Scientist: A tryptophan on one of the target's loops lies against the nanobody's first binding loop. The target is a START-like domain-containing protein from Flavobacteriales.

Target sequence: MADKQKIELEFSVKSSVRILYQCLSTSTGLSEWFADDVTIKNDQARFEWDGSVEEAKILGKKQDLFIKYQMLEDEGTDYYFEFAIRIDPLTGDVGLFVTDFAEEDEVDEQSRLWESQINELRHILGG

Starting nanobody: DVQLVESGGGLVQPGGSLRLSCAASESIAGIVNLAWYRQGPGEQRELVAVIFKSGTTDYADSVKGRFTISRDNAKNMVYLLMSNLRPEDTAVYYCNRLRGEPWGQGTQVTVSS

This is the structural model for those sequences.
């Protein structure tokens, strides 16, 4: 049994909160940067990568604040991935917070992969 | 599922150039990202370069300015053009998507005088 470690990442994003949240929570938005295709309905998400479909449950969400996903393969565990949006009180900058879980020897790689994906998201958002 | 096969590795002297190829079994036009990784002896696999469907690229700091990733959707190919190669670039190079599995056999690049 593999124990996963929590990953917590913060990224600055030049975007309105609403537009950023749409990219994190909608079929159209996620399909632009996260997966080959995404379908979201009834608190379920279907992600497609390389012709393979992976399903997730939306464990919780709040408009413009956060959305939390759990892949069905992680059902029954405490593992999930989450996007959260916060505004830096000192600068007013929009922050994107990513929470994920990975095995200890994969944490650095997984973090680098998020960095690359969020860099693409920034490109799509114009920043 | 899409299968990715790496080729083009070899023995090259420091300062030399090499182009790696990654052939896909199916169309890559809809694939959101494709990437090259490498794994040196006794090291963890590391992301080297990624190219997104939008054409945006990202590189590891250690290869910026020396390596160029590209994709040819018409030929279902991903390339890694490596220039000014250094001994520390010696590794098995793999083509995959971000977070992808399984891994292919890779292609060996050896930079040695």
């Amino acid at each position: 049994m593999a124990d996963k470690q929590k990953i917590e990442l913060e990224f600055s994003v030049k975007s309105s909160v609403r537009i950023l949240y749409q990219c994190l929570s909608t079929s159209t938005g996620l399909s632009e940067w996260f997966a080959d295709d995404v379908t979201i309905k009834n608190d379920q998400a279907r992600f497609e990568w390389d012709g393979s479909v992976e399903e997730a449950k939306i464990l919780g969400k709040k408009q413009d604040l956060f959305i939390k996903y759990q892949m069905l393969e992680d059902e029954g565990t405490d593992y999930y991935f989450e996007f959260a949006i916060r505004i830096d009180p000192l600068t007013g900058d929009v922050g994107l917070f990513v929470t994920d879980f990975a095995e200890e020897d994969e944490v650095d790689e997984q973090s680098r992969l998020w960095e690359s994906q969020i860099n693409e998201l920034r490109h799509i958002l114009g920043g | 599922d899409v299968q990715l096969v790496e080729s083009g590795g070899g023995l090259v002297q420091p300062g030399g150039s090499l182009r790696l190829s990654c052939a896909a079994s199916e169309s890559i036009a809809g694939i959101v990202n494709l990437a090259w990784y490498r794994q040196g002896p006794g090291e963890q696999r590391e992301l080297v370069a990624v190219i997104f469907k939008s054409g945006t690229t990202d590189y590891a700091d250690s290869v910026k300015g020396r390596f160029t990733i590209s994709r040819d959707n018409a030929k279902n190919m991903v390339y890694l053009l490596m220039s000014n190669l250094r001994p520390e670039d010696t590794a098995v190079y793999y083509c995959n998507r971000l977070r992808g599995e399984p891994w292919g056999q890779g292609t060996q690049v050896t930079v040695s005088s």

Colleague: That is the target's W33, numbering each chain sequentially. Every complex here is a model, and every binding outcome is predicted from it rather than measured. The site also includes acidic D36 and D50, and a helix carrying L113, S116, Q117 and E120.

Scientist: How does the nanobody fare with G to R at position 30 and L to Y at 98?

Colleague: G30 grazes target D36, and L98 rests on Q117. Predicted affinity decreases sharply. No reliable complex emerges; either larger side chain might crowd the interface.

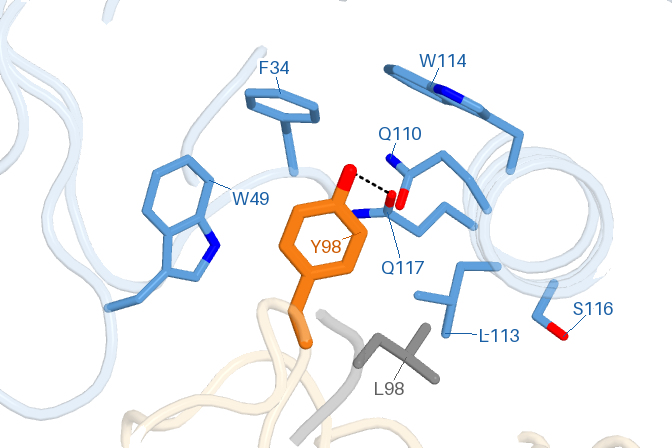
L to Y at 98 near target L113, W114 and Q117, with the old side chain gray, the new orange and target residues blue. Here and below, any dashes link polar atoms that lie close in one sampled model; some don't hold up in repeat predictions, and the text doesn't count them.

Scientist: What about V to Y at 32 with R to Y at 99?

Colleague: V32 lies against target W33 and A35, its backbone hydrogen-bonding to D36. R99 contacts L113 and W114 and hydrogen-bonds to Q117. This variant badly underperforms in silico. Its placement is uncertain, and either mutation could be responsible.

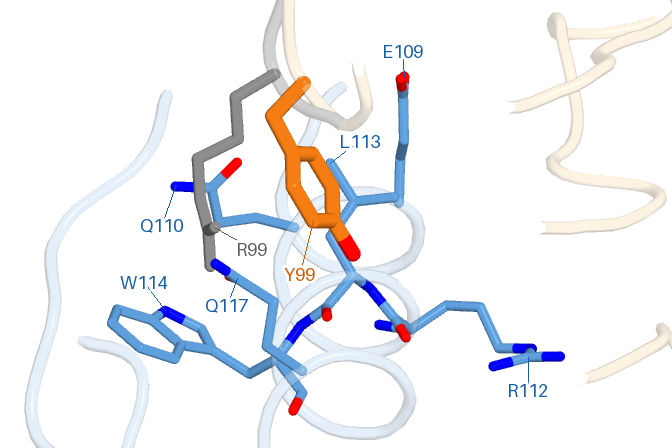
R to Y at 99, overlaid on the earlier pose near target L113, W114 and Q117.

Scientist: And V to M at 32 alone?

Colleague: That replaces the valine against target W33 and A35. Predicted affinity decreases steeply, with no dependable pose. The spot probably suits a short, branched side chain better than a long, flexible one.

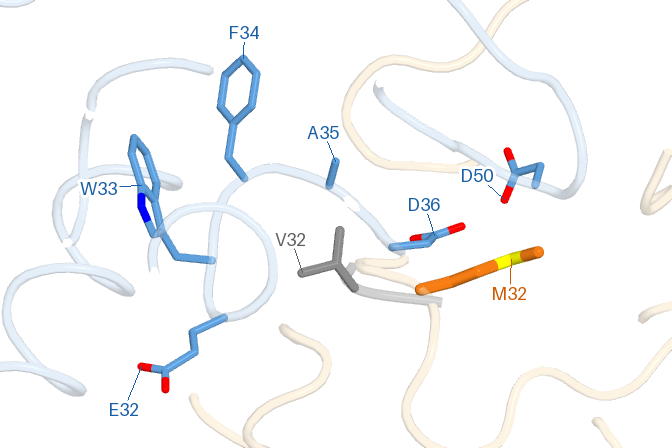
V to M at 32, overlaid on the earlier pose near target W33, A35 and D36.

Scientist: D to L at 58?

Colleague: D58 hydrogen-bonds to target S116. The variant underperforms by a wide margin in silico and finds no convincing position. Leucine is similar in shape but cannot accept that bond, which may explain the loss.

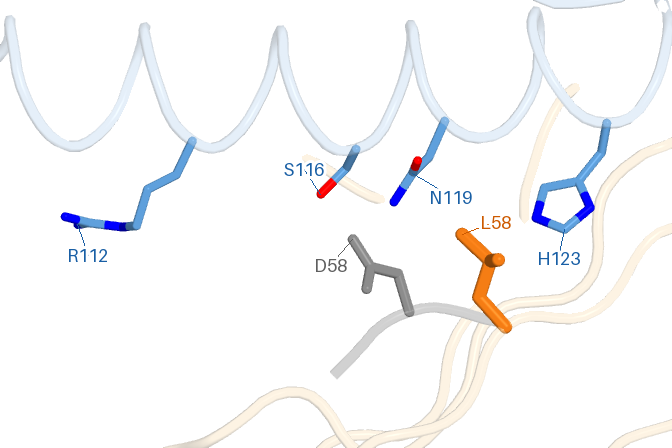
D to L at 58 near target R112 and S116.

Scientist: Suppose D to L at 58 comes with F to Y at 52?

Colleague: Beside D58's bond to target S116, F52 covers S116, Q117 and E120. There is a large decrease in predicted affinity and no trustworthy complex. L58 does that alone, so the tyrosine cannot be judged.

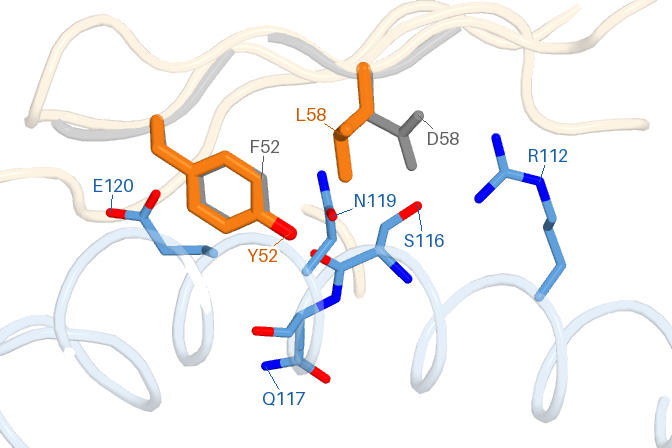
F to Y at 52 and D to L at 58, overlaid on the earlier pose near target S116, Q117 and E120.

Scientist: G to S at 30 with I to W at 31?

Colleague: Both original residues skim target D36, and I31 also skims D50. Predicted affinity decreases. S30 stays peripheral, W31 presses on both aspartates and R99 gains a hydrogen bond to Q110, but the nanobody's V2 loses D50 and its L47 loses L113. The bulky ring may shift the binder.

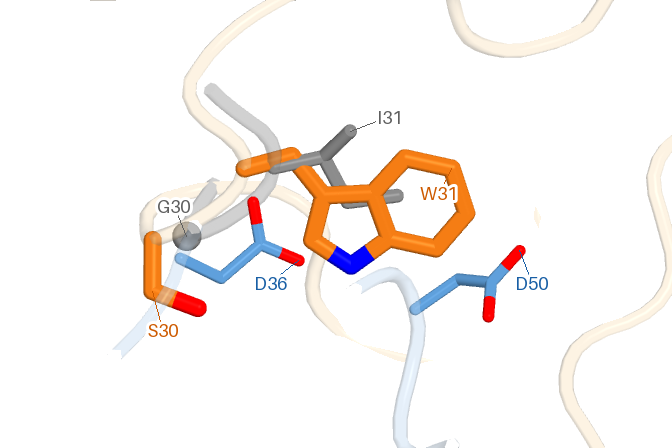
I to W at 31 and G to S at 30 near target D36 and D50.

Scientist: K to R at 53?

Colleague: K53 only brushes target S31. The variant outperforms the starting design in silico and becomes the incumbent. R53 hydrogen-bonds to the target backbone at S31 and D36, and R99 gains a bond to Q110. Arginine's broad guanidinium group can probably bridge sites that lysine's single amine cannot.

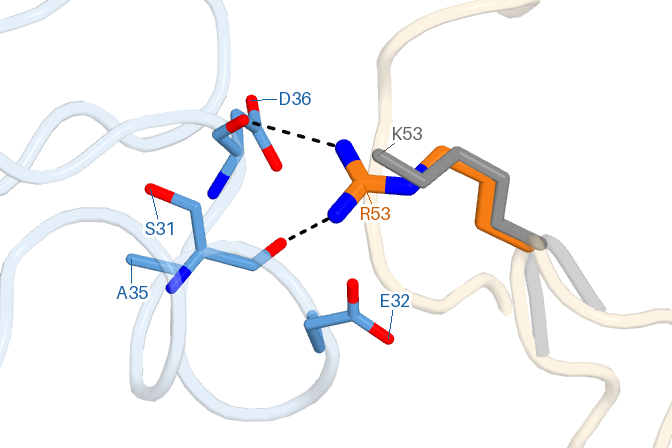
K to R at 53 near target S31 and D36.

Scientist: With R53 in place, F to I at 52?

Colleague: F52 spreads across target S116, Q117 and E120. Predicted affinity decreases drastically, and the pose becomes unreliable. Hydrophobicity alone seems insufficient; a flat ring likely fits this helix face better.

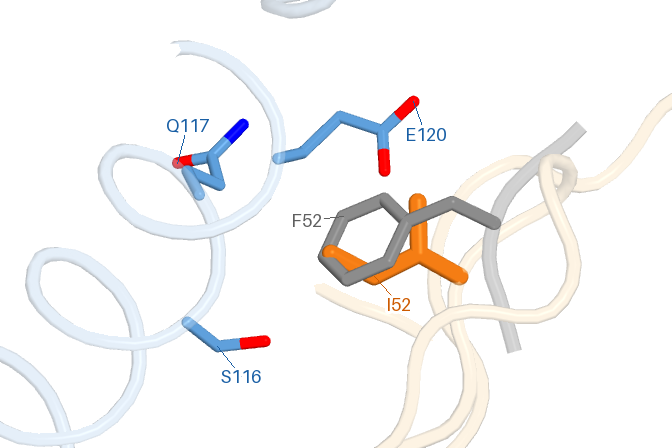
F to I at 52 near target S116, Q117 and E120.

Scientist: G to Y at 30?

Colleague: The glycine hardly reaches target D36. In silico, the variant heavily underperforms the incumbent. Yet Y30 and I31 both settle against D36, R97 gains a salt bridge to target E54, and R99 contacts W114. These gains do not explain the result.

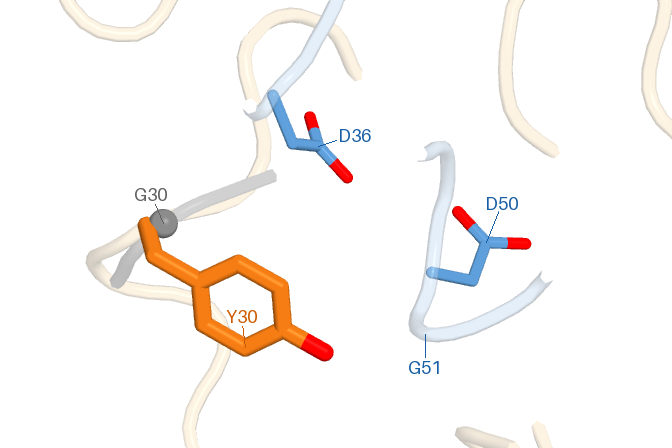
G to Y at 30 near target D36 and D50.

Scientist: I to F at 31 with T to Y at 56?

Colleague: I31 sits at the fringe of target D36 and D50, while T56 hydrogen-bonds to E120 and touches H123. Predicted affinity increases, making this the incumbent. F31 rests on D50, and Y56 lies across N119, E120 and H123. Broader packing plausibly outweighs the lost hydrogen bond, though neither ring can take sole credit.

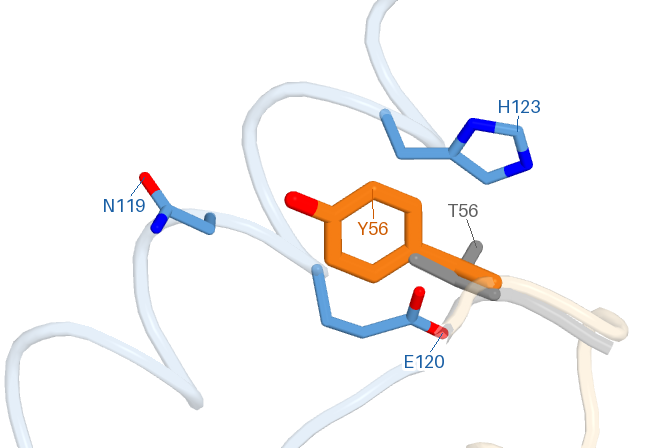
T to Y at 56 near target N119, E120 and H123.

Scientist: Carrying F31, R53 and Y56, what about V to L at 32 with F to L at 52?

Colleague: V32 now nestles against target W33, F34 and A35, still bonding to D36 through its backbone; F52 covers S116, Q117 and E120. The pair underperforms severely in silico, without a credible pose. Both positions appear sensitive to shape, as their earlier single mutations suggest.

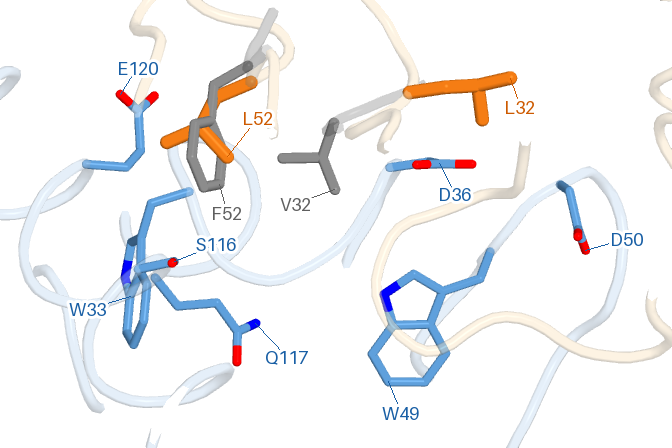
V to L at 32 and F to L at 52, overlaid on the earlier pose near target W33 and Q117.

Scientist: Y back to T at 56, with L to E at 98?

Colleague: Y56 spans target N119, E120 and H123, and L98 leans on Q117. Predicted affinity decreases greatly. T56 regains its E120 bond, while E98 touches L113 and hydrogen-bonds to S116. However, D58 loses S116, R99 loses Q110 and V32 loses F34. Glutamate may displace D58, but the missing ring could also matter.

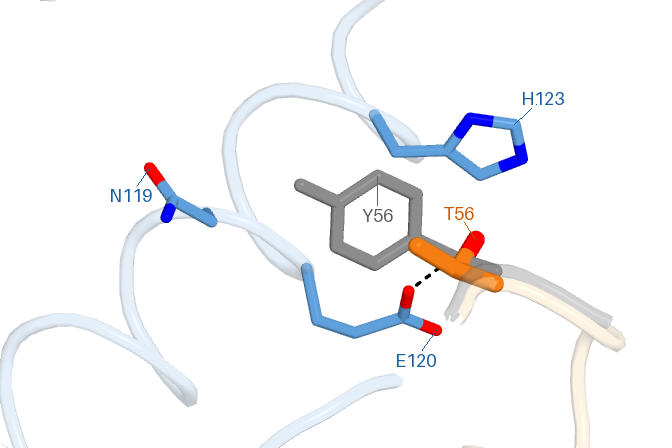
Y to T at 56 near target N119, E120 and H123.

Scientist: D to R at 58 with R to N at 97?

Colleague: D58 bonds to target S116; R97 lies on W49 and forms a salt bridge with D50. A steep decrease in predicted affinity follows, with no settled placement. Reversing one charge and removing the other plausibly disrupts both polar anchors.

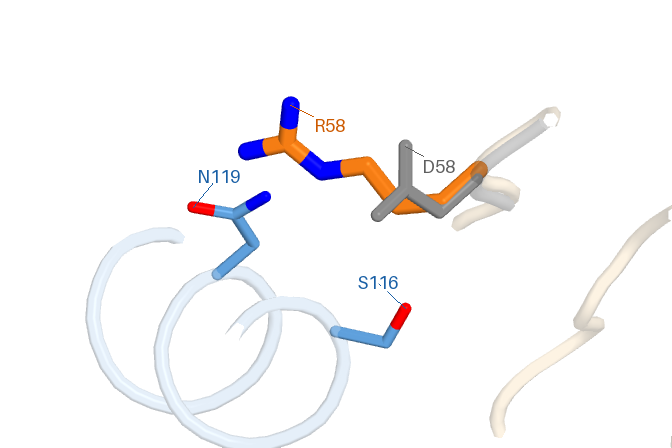
D to R at 58, overlaid on the earlier pose near target S116 and N119.

Scientist: Y to F at 56?

Colleague: The tyrosine covers target N119, E120 and H123. Predicted affinity is essentially unchanged, so Y56 stays. F56 keeps those contacts, and the nanobody's Q44 gains a hydrogen bond to the backbone of target D105. The hydroxyl appears dispensable.

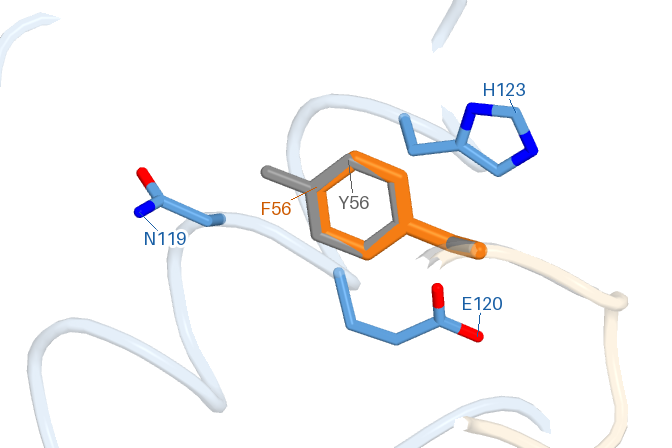
Y to F at 56 near target N119, E120 and H123.

Scientist: V to L at 50?

Colleague: The nanobody's V50 scarcely meets target S116. This variant falls far behind, underperforming the incumbent in silico. L50 is just as marginal a contact, while L98 gains target L113 and L47 loses it. Extra bulk may rearrange neighboring side chains, though the contacts explain little.

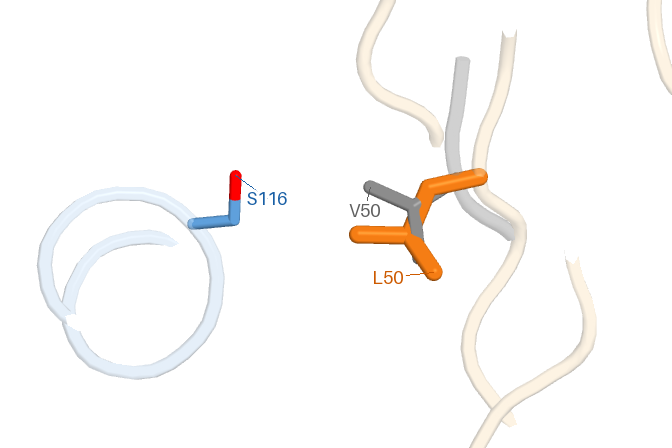
V to L at 50 near target S116.

Scientist: F to S at 31 with V to T at 50?

Colleague: F31 rests on target D50, and V50 grazes S116. Predicted affinity decreases substantially. The new serine makes no lasting contact, and V32 loses W33, F34 and A35. That loss seems to outweigh several gains, including a hydrogen bond from T50 to S116 and a salt bridge from R53 to D36.

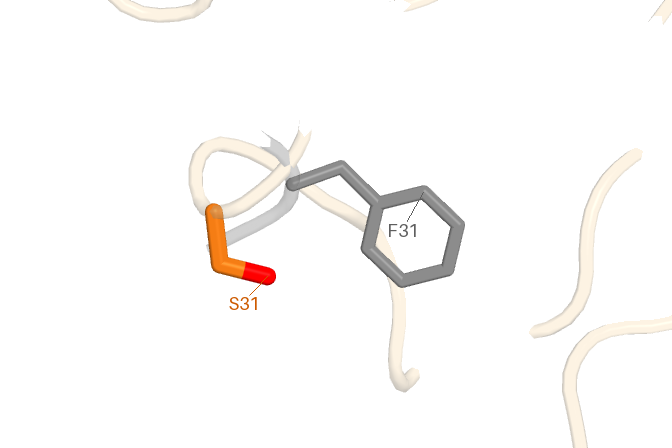
F to S at 31, with the old binder overlaid on the new pose and no target residue close enough to draw.

Scientist: G to T at 30 with L to D at 98?

Colleague: G30 skims target D36, and L98 sits on Q117. The variant strongly underperforms in silico. T30 remains peripheral, and D98 only brushes L113 and Q117. L47 loses L113, D58 loses S116 and R99 loses Q110. The latter two losses also accompany E98, suggesting that an acid here unsettles the helix contacts.

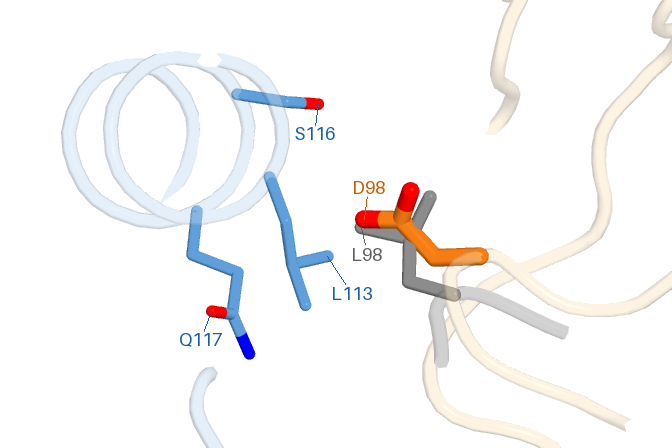
L to D at 98 near target L113, S116 and Q117.

Scientist: G to S at 30 with F to S at 31?

Colleague: G30 is at the edge of target D36, with F31 against D50. Predicted affinity decreases dramatically. S30 has no stable contact, and the serine at 31 just grazes D36. Despite gains for Q44, L98 and R99, V32 again loses W33, F34 and A35. Both variants with serine at 31 share this loss, so a larger residue there may brace the loop.

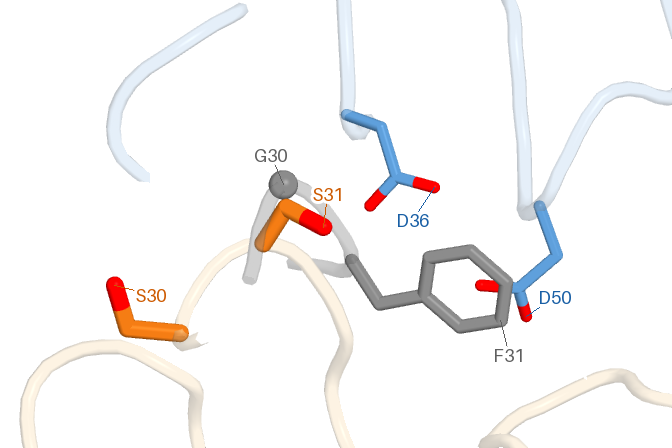
F to S at 31 and G to S at 30 near target D36 and D50.

Scientist: G to Y at 30, now on this incumbent?

Colleague: The glycine still makes only slight contact with target D36. Predicted affinity holds about level, and the incumbent stays. Y30 lies against D36, while the nanobody's D1 comes near the like-charged target D50. The same mutation is costly before F31 and Y56 arrive, so its effect apparently depends on the background.

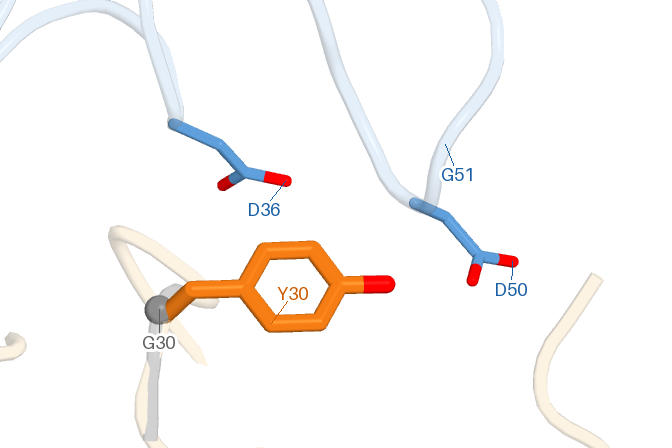
G to Y at 30 near target D36, D50 and G51.

Scientist: Which design is best overall?

Colleague: The one with I to F at 31, K to R at 53 and T to Y at 56. It far outperforms the start in silico, with a confidently modeled interface.

Final nanobody: DVQLVESGGGLVQPGGSLRLSCAASESIAGFVNLAWYRQGPGEQRELVAVIFRSGYTDYADSVKGRFTISRDNAKNMVYLLMSNLRPEDTAVYYCNRLRGEPWGQGTQVTVSS

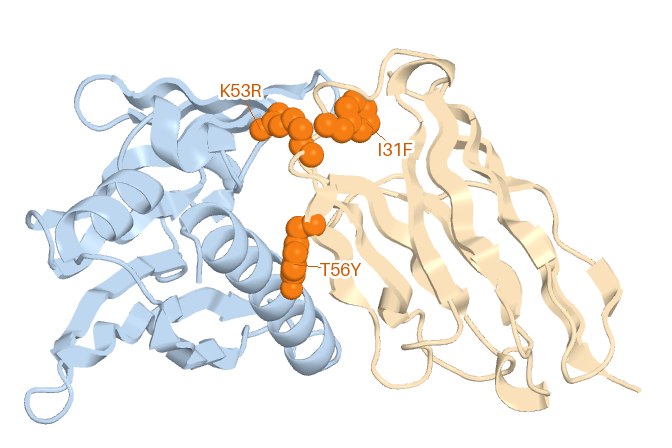
The final complex, with the target pale blue, the binder pale orange and the changed side chains as orange spheres.

Scientist: What does this target want from a binder?

Colleague: On the loop side, the predictions favor a compact valine at 32 against target W33, F34 and A35, with phenylalanine at 31 on D50. They favor arginine at 53 for the target backbone at S31 and D36, and retain R97 against W49 and D50.

Along the helix, they favor phenylalanine at 52, either tyrosine or phenylalanine at 56, and aspartate at 58 to bond with S116. The nanobody's S54 bonds to E120, L47 meets L113, L98 rests on Q117, and R99 bonds to Q110 and Q117.

They disfavor longer side chains at 32 or 50, aliphatic replacements at 52 and leucine at 58. Serine at 31 and acids at 98 also look unfavorable, though they appear only in paired mutations. Position 30 offers no predicted gain over glycine, even when a larger residue there adds contact.